Designing a minibinder against a stress responsive alpha/beta barrel protein

The target, from Actinomycetes, has the sequence: MAVRHVFVWRVASGSSQEKIVGILNELPGKLPVIKGWSVGSHQGDTGENGAPWDGALITDFDSWTDLDRYSNDPFHLEVVEKLLPMFADRAVVDFEIGDL

The starting 88-residue binder is: SLFSEILERSGKHIEDGNPVYGAYLEDLDGNIWLVMFTEYEDGTWEIRSRPFGSEEPFEIVASDLTEEEVDEYLEENYLRYNDDIPSI

Modelled complex:
């Protein structure tokens, strides 16, 4: 049962989106549990669905257990410690994606 | 035990050929720490910690421990595993 983890954020005043994305991109090279990786800054229009989020990270895992291992990996903990004060807001959606 | 919870929940990271485990832990005063556990080939453990959000290097707070001695250290210094810090 593969799992998709969707994380979105707004950048805190005085923080850098470029730095946030750069730090996030260190994760896949260190965490082989990550099976899918997509990160991006908002480039679309504003206003149609409320204020847009500034960025999104989509990560895929082979199981709910592997998502938990990702969340609790020592390197991920250091990344969270560094990035958390750089977010003004955040949201998460986790869901199963089917295997064929 | 707290250590068995950490070992079960942590992702395993390899540093210089040694497994490393980690957790956010609450101390007896409610402060949060980032705590790292390195397992060596001889079955002994090293514990490093720093306050959550610190820019300072980790401090080695215990070394040459058996697994039972790690449990004793954690019981004396920490109250619980912290689940309130979000993941990304």
């Amino acid at each position: 049962m593969a799992v998709r983890h969707v994380f979105v954020w707004r950048v805190a005043s005085g923080s850098s989106q470029e730095k946030i994305v750069g730090i996030l991109n260190e994760l896949p090279g260190k965490l082989p549990v990550i099976k899918g990786w997509s990160v991006g800054s908002h480039q679309g229009d504003t206003g149609e669905n409320g204020a847009p989020w500034d960025g999104a990270l989509i990560t895929d895992f082979d199981s709910w257990t592997d998502l938990d291992r990702y969340s609790n990996d020592p390197f991920h903990l250091e990344v969270v410690e560094k990035l958390l004060p750089m977010f003004a807001d955040r949201a998460v959606v986790d869901f199963e994606i089917g295997d064929l | 035990s707290l250590f068995s919870e950490i070992l079960e929940r942590s992702g395993k990271h390899i540093e210089d050929g040694n497994p490393v485990y980690g957790a956010y832990l609450e101390d007896l005063d409610g402060n949060i720490w980032l705590v790292m556990f390195t397992e060596y080939e001889d079955g002994t453990w090293e514990i490093r910690s720093r306050p959550f959000g610190s820019e300072e290097p980790f401090e080695i707070v215990a070394s040459d421990l058996t697994e039972e001695e790690v449990d004793e250290y954690l019981e004396e210094n920490y109250l619980r595993y912290n689940d309130d810090i979000p993941s990304i």

The site is largely helical, running from target Asp68 to Leu84. The binder's sheet lies across target Pro74, Leu77, Glu78 and Glu81, while the loop after its first helix meets target Asn72 and Asp73. The binder's last residue, Ile88, sits in a pocket lined by target Phe7, Val80, Leu83 and Phe87. All structures and binding effects described here are computed, not measured.

The first mutant, Arg9Ala/Leu34Tyr, is predicted to lower affinity sharply. The model cannot place it reliably, so there are no new contacts to inspect. Binder Leu34 lay against target Leu77 and Glu78, where a tyrosine may be too bulky, though the loss of Arg9 could also matter.

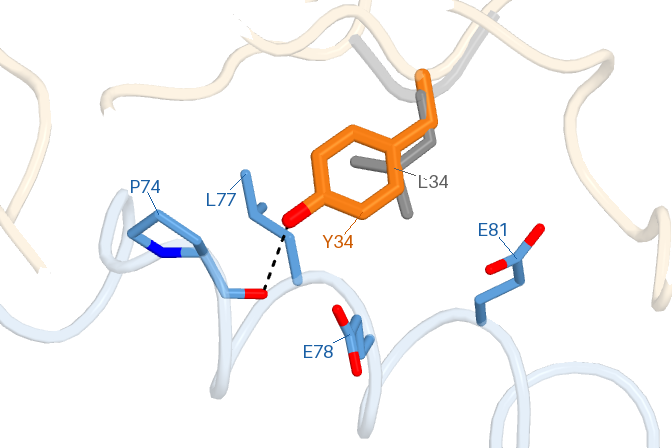
Leu34Tyr near target Pro74, Leu77, Glu78 and Glu81, with the old side chain gray, the new one orange and target residues blue. Dashes in these pictures mark polar contacts in a single prediction; the text counts only contacts that most of the models share.

With His13Val/Tyr24Phe, predicted affinity falls below that of the starting design, still the current lead. Valine keeps the contact with target Pro74 but gives up Lys30 and the hydrogen bond to Asp73. Phenylalanine reaches target Val80 but lacks the hydroxyl that bonded to the Leu77 backbone. Either lost bond could explain the drop.

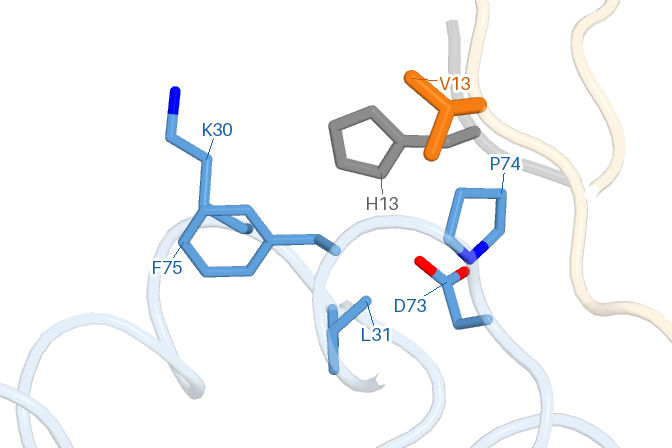
His13Val beside target Lys30, Asp73 and Pro74.

It would seem from the model that Tyr81Arg/Ile88Val leaves affinity higher. Arginine preserves the hydrogen bond to target Asn72. Valine keeps the backbone bonds to target His5, Tyr70 and His76, and trades Leu83 for side-chain contact with Leu24 and His76, perhaps a snugger fit. Binder Arg9 gains a salt bridge to target Asp68, although His13 loses its bond to Asp73. This mutant becomes the current lead.

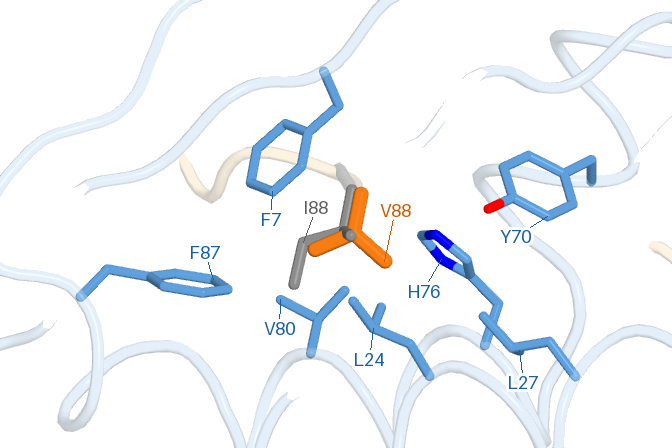
Ile88Val among target Phe7, Leu24, His76, Val80 and Phe87.

Per the model, Met36Leu/Phe58Trp/Val88Leu probably impairs recognition. Leu36 loses target Glu78 and only grazes Pro74, while Trp58 leans on Glu78. Leu88 reverts to the pocket contacts isoleucine made, which may undo part of the previous gain.

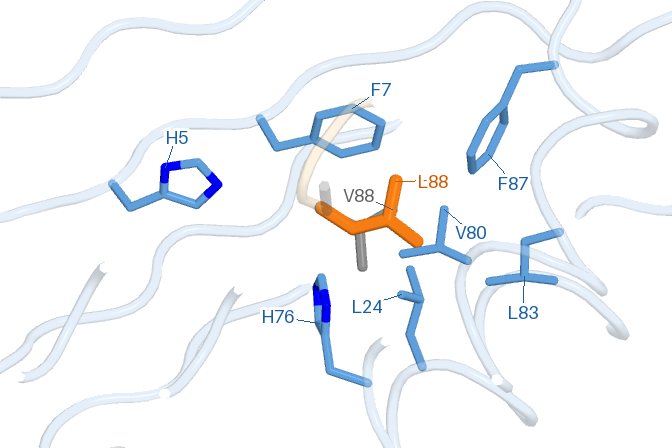
Val88Leu with target Phe7, Leu24, Val80, Leu83 and Phe87.

Following Val20Thr/Gly22Glu, the binder is expected to bind much more weakly, and no dependable complex emerges. Binder Val20 rested on target Pro74, and Gly22 lay just off Pro74 and Leu77. Putting a hydroxyl and a charge against that nonpolar patch is plausibly costly.

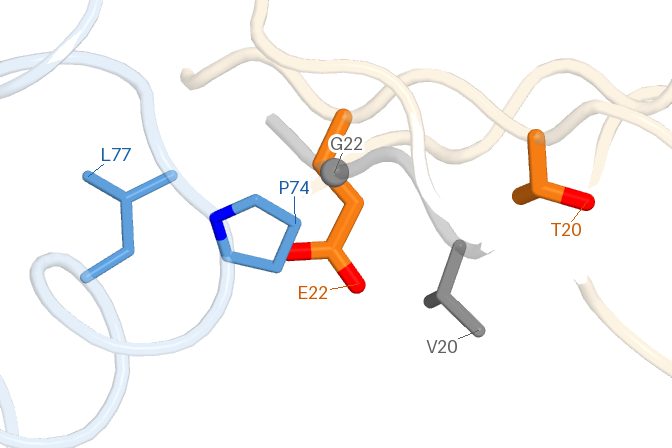
Gly22Glu and Val20Thr facing target Pro74 and Leu77.

Leu34Ile/Arg50Lys improves predicted affinity. Position 34 shifts from target Leu77 and Glu78 to Glu81. Lysine keeps the salt bridge to Glu81 while dropping the one to Glu78, and the backbone of binder Ser54 adds a bond to Glu81. Concentrating on that glutamate may be what helps, and both changes are carried forward.

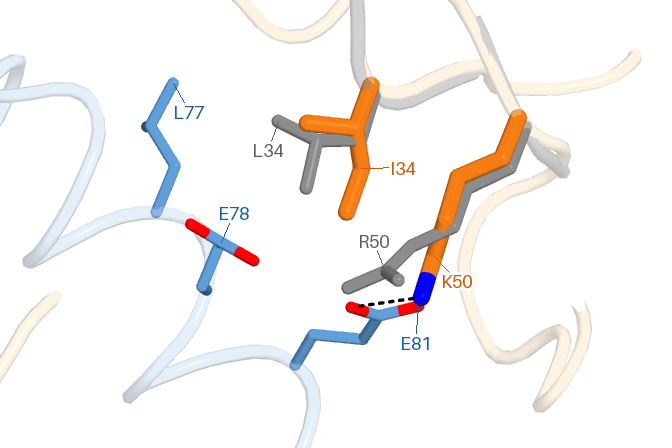
Leu34Ile and Arg50Lys near target Leu77, Glu78 and Glu81.

Met36Val/Glu67Leu comes out as roughly affinity-preserving in the prediction. Valine loses target Glu78 and merely brushes Pro74, while binder Ile34 picks up Leu77. Position 67 makes no lasting contact either way. The methionine looks dispensable, but the current lead stays.

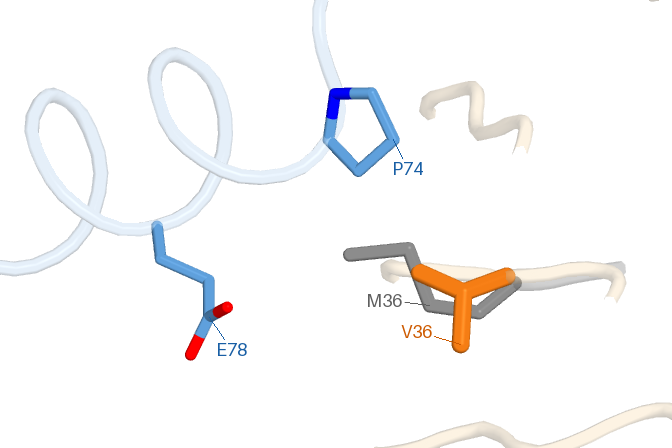
Met36Val beside target Pro74 and Glu78.

With Lys12Ala/Met36Val/Pro51Glu, computed affinity rises above the current lead's. Where lysine hardly met target Asp73, alanine nestles against Val33 and Asp73 and bonds to the latter through its backbone. The surrounding loop resettles: the backbone bond to target Asn72 passes from binder Gly11 to Arg9, Ser10 presses against Asn72, and His13 reaches Leu31. Binder Ser54 and Ser87 lose their hydrogen bonds. Val36 rests on target Pro74 and Glu51 stays peripheral, so the alanine is the likeliest contributor, though it is not tested alone. All three changes are kept.

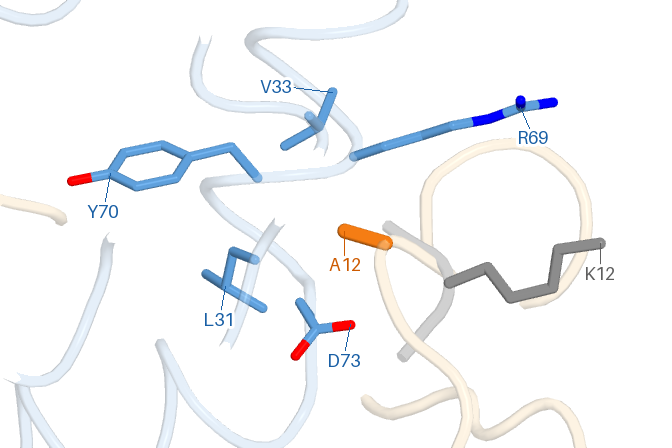
Lys12Ala near target Leu31, Val33 and Asp73, with the old binder laid onto the new pose.

The model suggests that Ala12Val/Val20Trp/Arg81Leu leaves affinity far lower. Val12 loses target Val33 and the bond to Asp73, and Trp20, for all its size, scarcely reaches Pro74. Leu81 cannot hydrogen-bond to target Asn72, and binder Arg9 lets go of both Asp68 and Asn72.

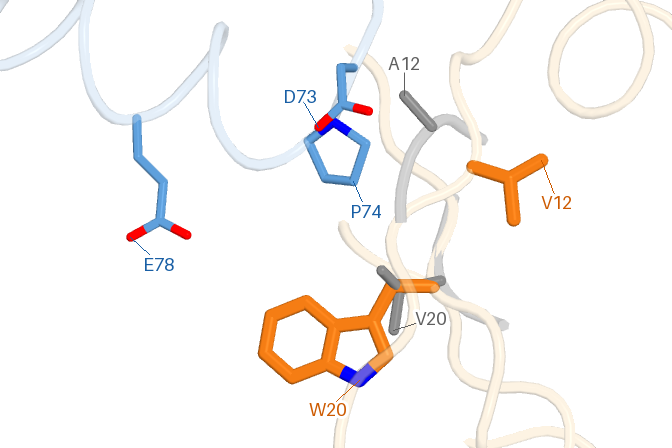
Ala12Val and Val20Trp near target Asp73, Pro74 and Glu78, with the old binder laid onto the new pose.

In the model, Ala12Ser/His13Thr/Tyr24Phe probably weakens recognition. Serine and threonine keep the hydrogen bonds to target Asp73 but lose the contacts with Lys30, Leu31 and Val33, suggesting that those bonds alone do not seat the loop. Phe24 again forfeits the bond to target Leu77.

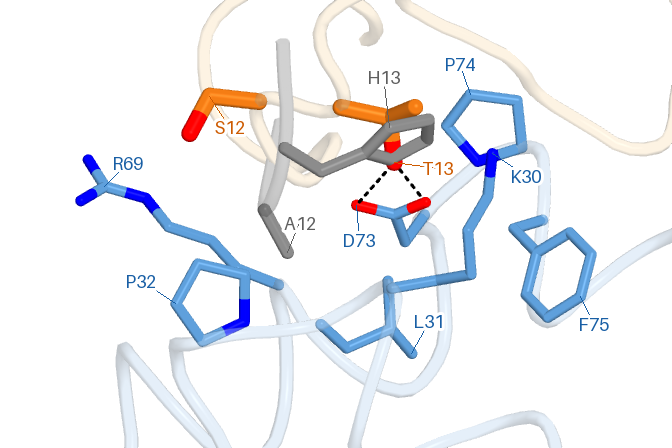
His13Thr and Ala12Ser by target Lys30, Leu31 and Asp73.

After Tyr24Glu/Arg81Phe, binding is expected to be weaker. Glutamate still touches target Leu77 but does not bond to its backbone carbonyl, and it brings negative charge to an acidic helix. Phenylalanine abandons target Asn72, and the salt bridge from binder Arg9 to Asp68 also goes.

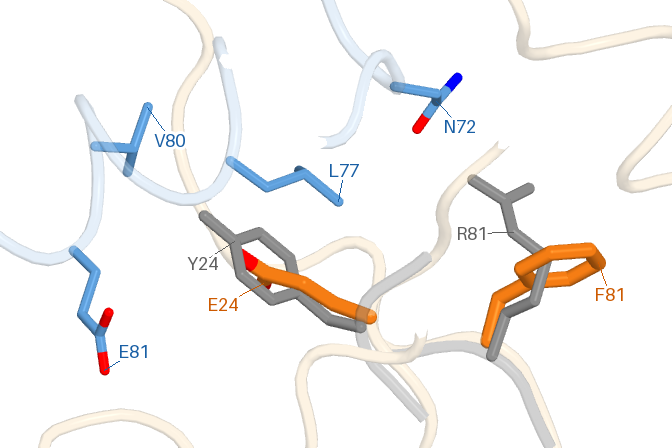
Tyr24Glu and Arg81Phe with target Asn72, Leu77 and Glu81.

His13Thr/Phe52Ile greatly weakens predicted affinity. Threonine retains a hydrogen bond to target Asp73 but loses Lys30 and Leu31, and binder Ala12 comes away from Val33. Isoleucine touches target Glu81 but falls short of Leu84, which the phenyl ring reached.

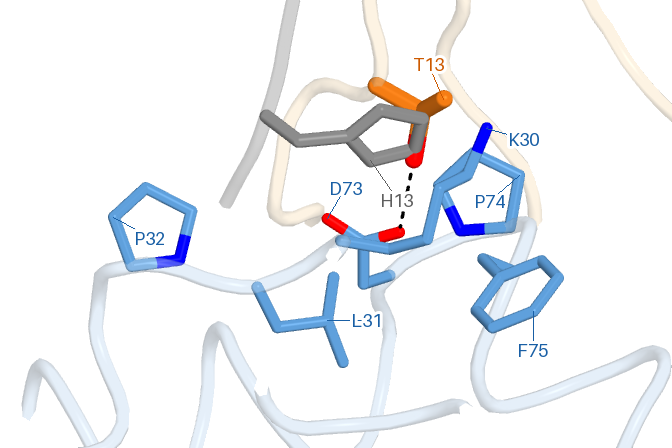
His13Thr next to target Lys30, Leu31 and Asp73.

Ala12Glu/Lys50Arg is predicted to be affinity-lowering. Arginine restores the salt bridge to target Glu78, but Glu12 loses Val33 and the backbone bond to Asp73. A long acidic side chain beside that aspartate probably unseats the loop, which also loses some of its hold on target Asn72.

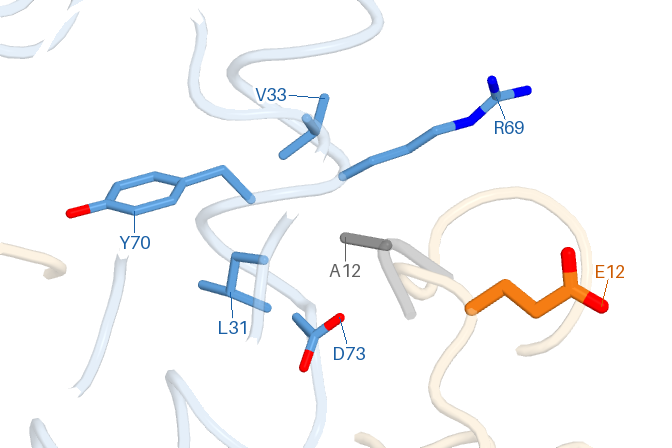
Ala12Glu near target Leu31, Val33 and Asp73.

With His13Ser/Val88Phe, computed affinity about matches the current lead's. Serine keeps the bonds to target Asp73 while losing Lys30 and Leu31. Phenylalanine holds the terminal backbone bonds and exchanges side-chain contact with target Leu24 and His76 for Leu83, Leu84 and Arg90. A loss and a gain may cancel, or both may be neutral; neither change is kept.

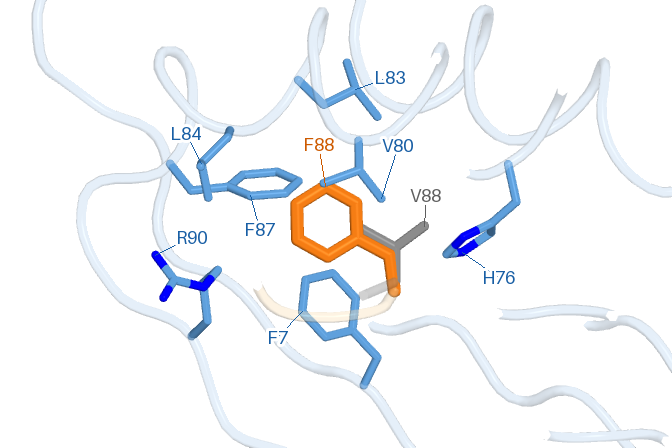
Val88Phe among target Phe7, Val80, Leu83, Leu84, Phe87 and Arg90.

Gly11Arg/Phe52Leu would seem, by prediction, to leave affinity much lower. Arginine lies against target Arg69, like charge against like, and neighbouring binder Ala12 loses Val33 and its bond to Asp73. Leucine at 52, like isoleucine before it, misses target Leu84.

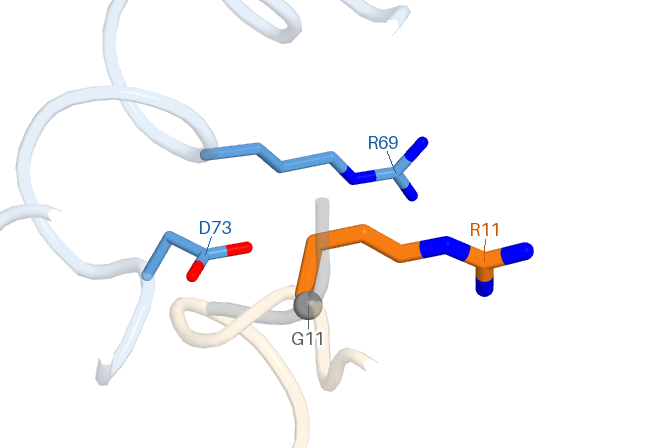
Gly11Arg beside target Arg69 and Asp73.

Per the model, Tyr21Met/Phe58Lys likely impairs recognition. Position 21 remains marginal, and lysine replaces the ring's contact with target Glu78 by a salt bridge, which looks favourable. The local contacts do not explain the loss, though farther off the binder's first loop loosens from target Val33 and Asn72.

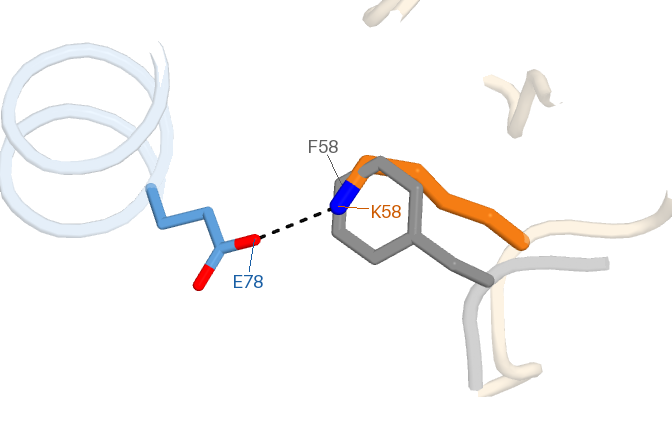
Phe58Lys next to target Glu78.

Following Ile34His/Gly53Lys/Pro86Tyr, the binder is predicted to bind far more weakly. Histidine leaves target Glu81 for Pro74 and Glu78, hydrogen-bonding to the latter, while positions 53 and 86 keep their contacts. Binder Val20 loses target Pro74 and Lys50 sits less closely on Glu81, so the ring at 34 may be disturbing the sheet's fit.

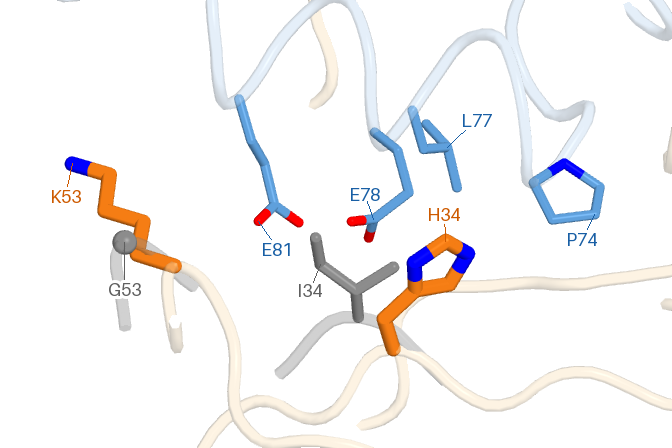
Ile34His and Gly53Lys near target Pro74, Leu77, Glu78 and Glu81.

The best design overall carries Lys12Ala/Leu34Ile/Met36Val/Arg50Lys/Pro51Glu/Tyr81Arg/Ile88Val. It has a confidently modelled interface and is predicted to bind far better than the starting design.

Its sequence is: SLFSEILERSGAHIEDGNPVYGAYLEDLDGNIWIVVFTEYEDGTWEIRSKEFGSEEPFEIVASDLTEEEVDEYLEENYLRRNDDIPSV

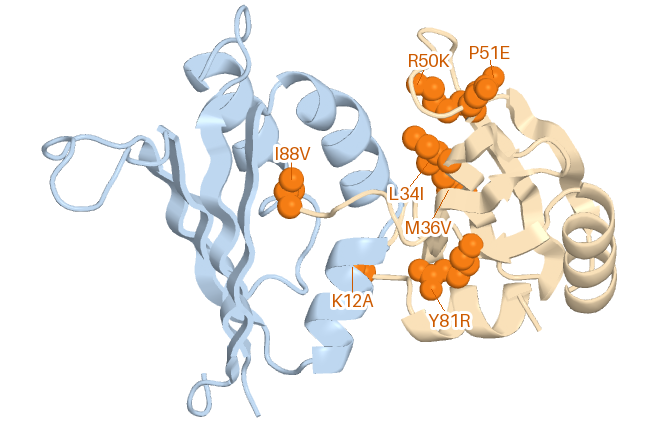
The final complex, target pale blue and binder pale orange, with side chains that differ from the start as orange spheres.

Since the changes always came in groups, preferences at single positions are inferences. In the binder's first loop, the predictions favour glycine at 11 and a small nonpolar alanine at 12, close to target Val33 and Asp73. At 13 they lean toward histidine, which both bonds to Asp73 and covers Lys30 and Leu31, although serine may be tolerated. Binder Arg9 pairs with target Asp68, and position 81 suits a hydrogen-bonding side chain such as arginine for target Asn72.

Across the sheet, they favour compact aliphatic residues at binder positions 20, 34 and 36 over target Pro74 and Leu77, and tyrosine at 24 for the Leu77 backbone. Lysine at 50 serves target Glu81, and phenylalanine at 52 reaches Leu84. The hydrophobic pocket takes a terminal valine, or possibly phenylalanine, anchored through its backbone.

The predictions argue against rings at binder positions 20 and 34, charged side chains at 11, 12 and 22, and removing the hydroxyl at 24 or the ring at 52. Extra polar bonds to target Glu78 never accompany a predicted gain.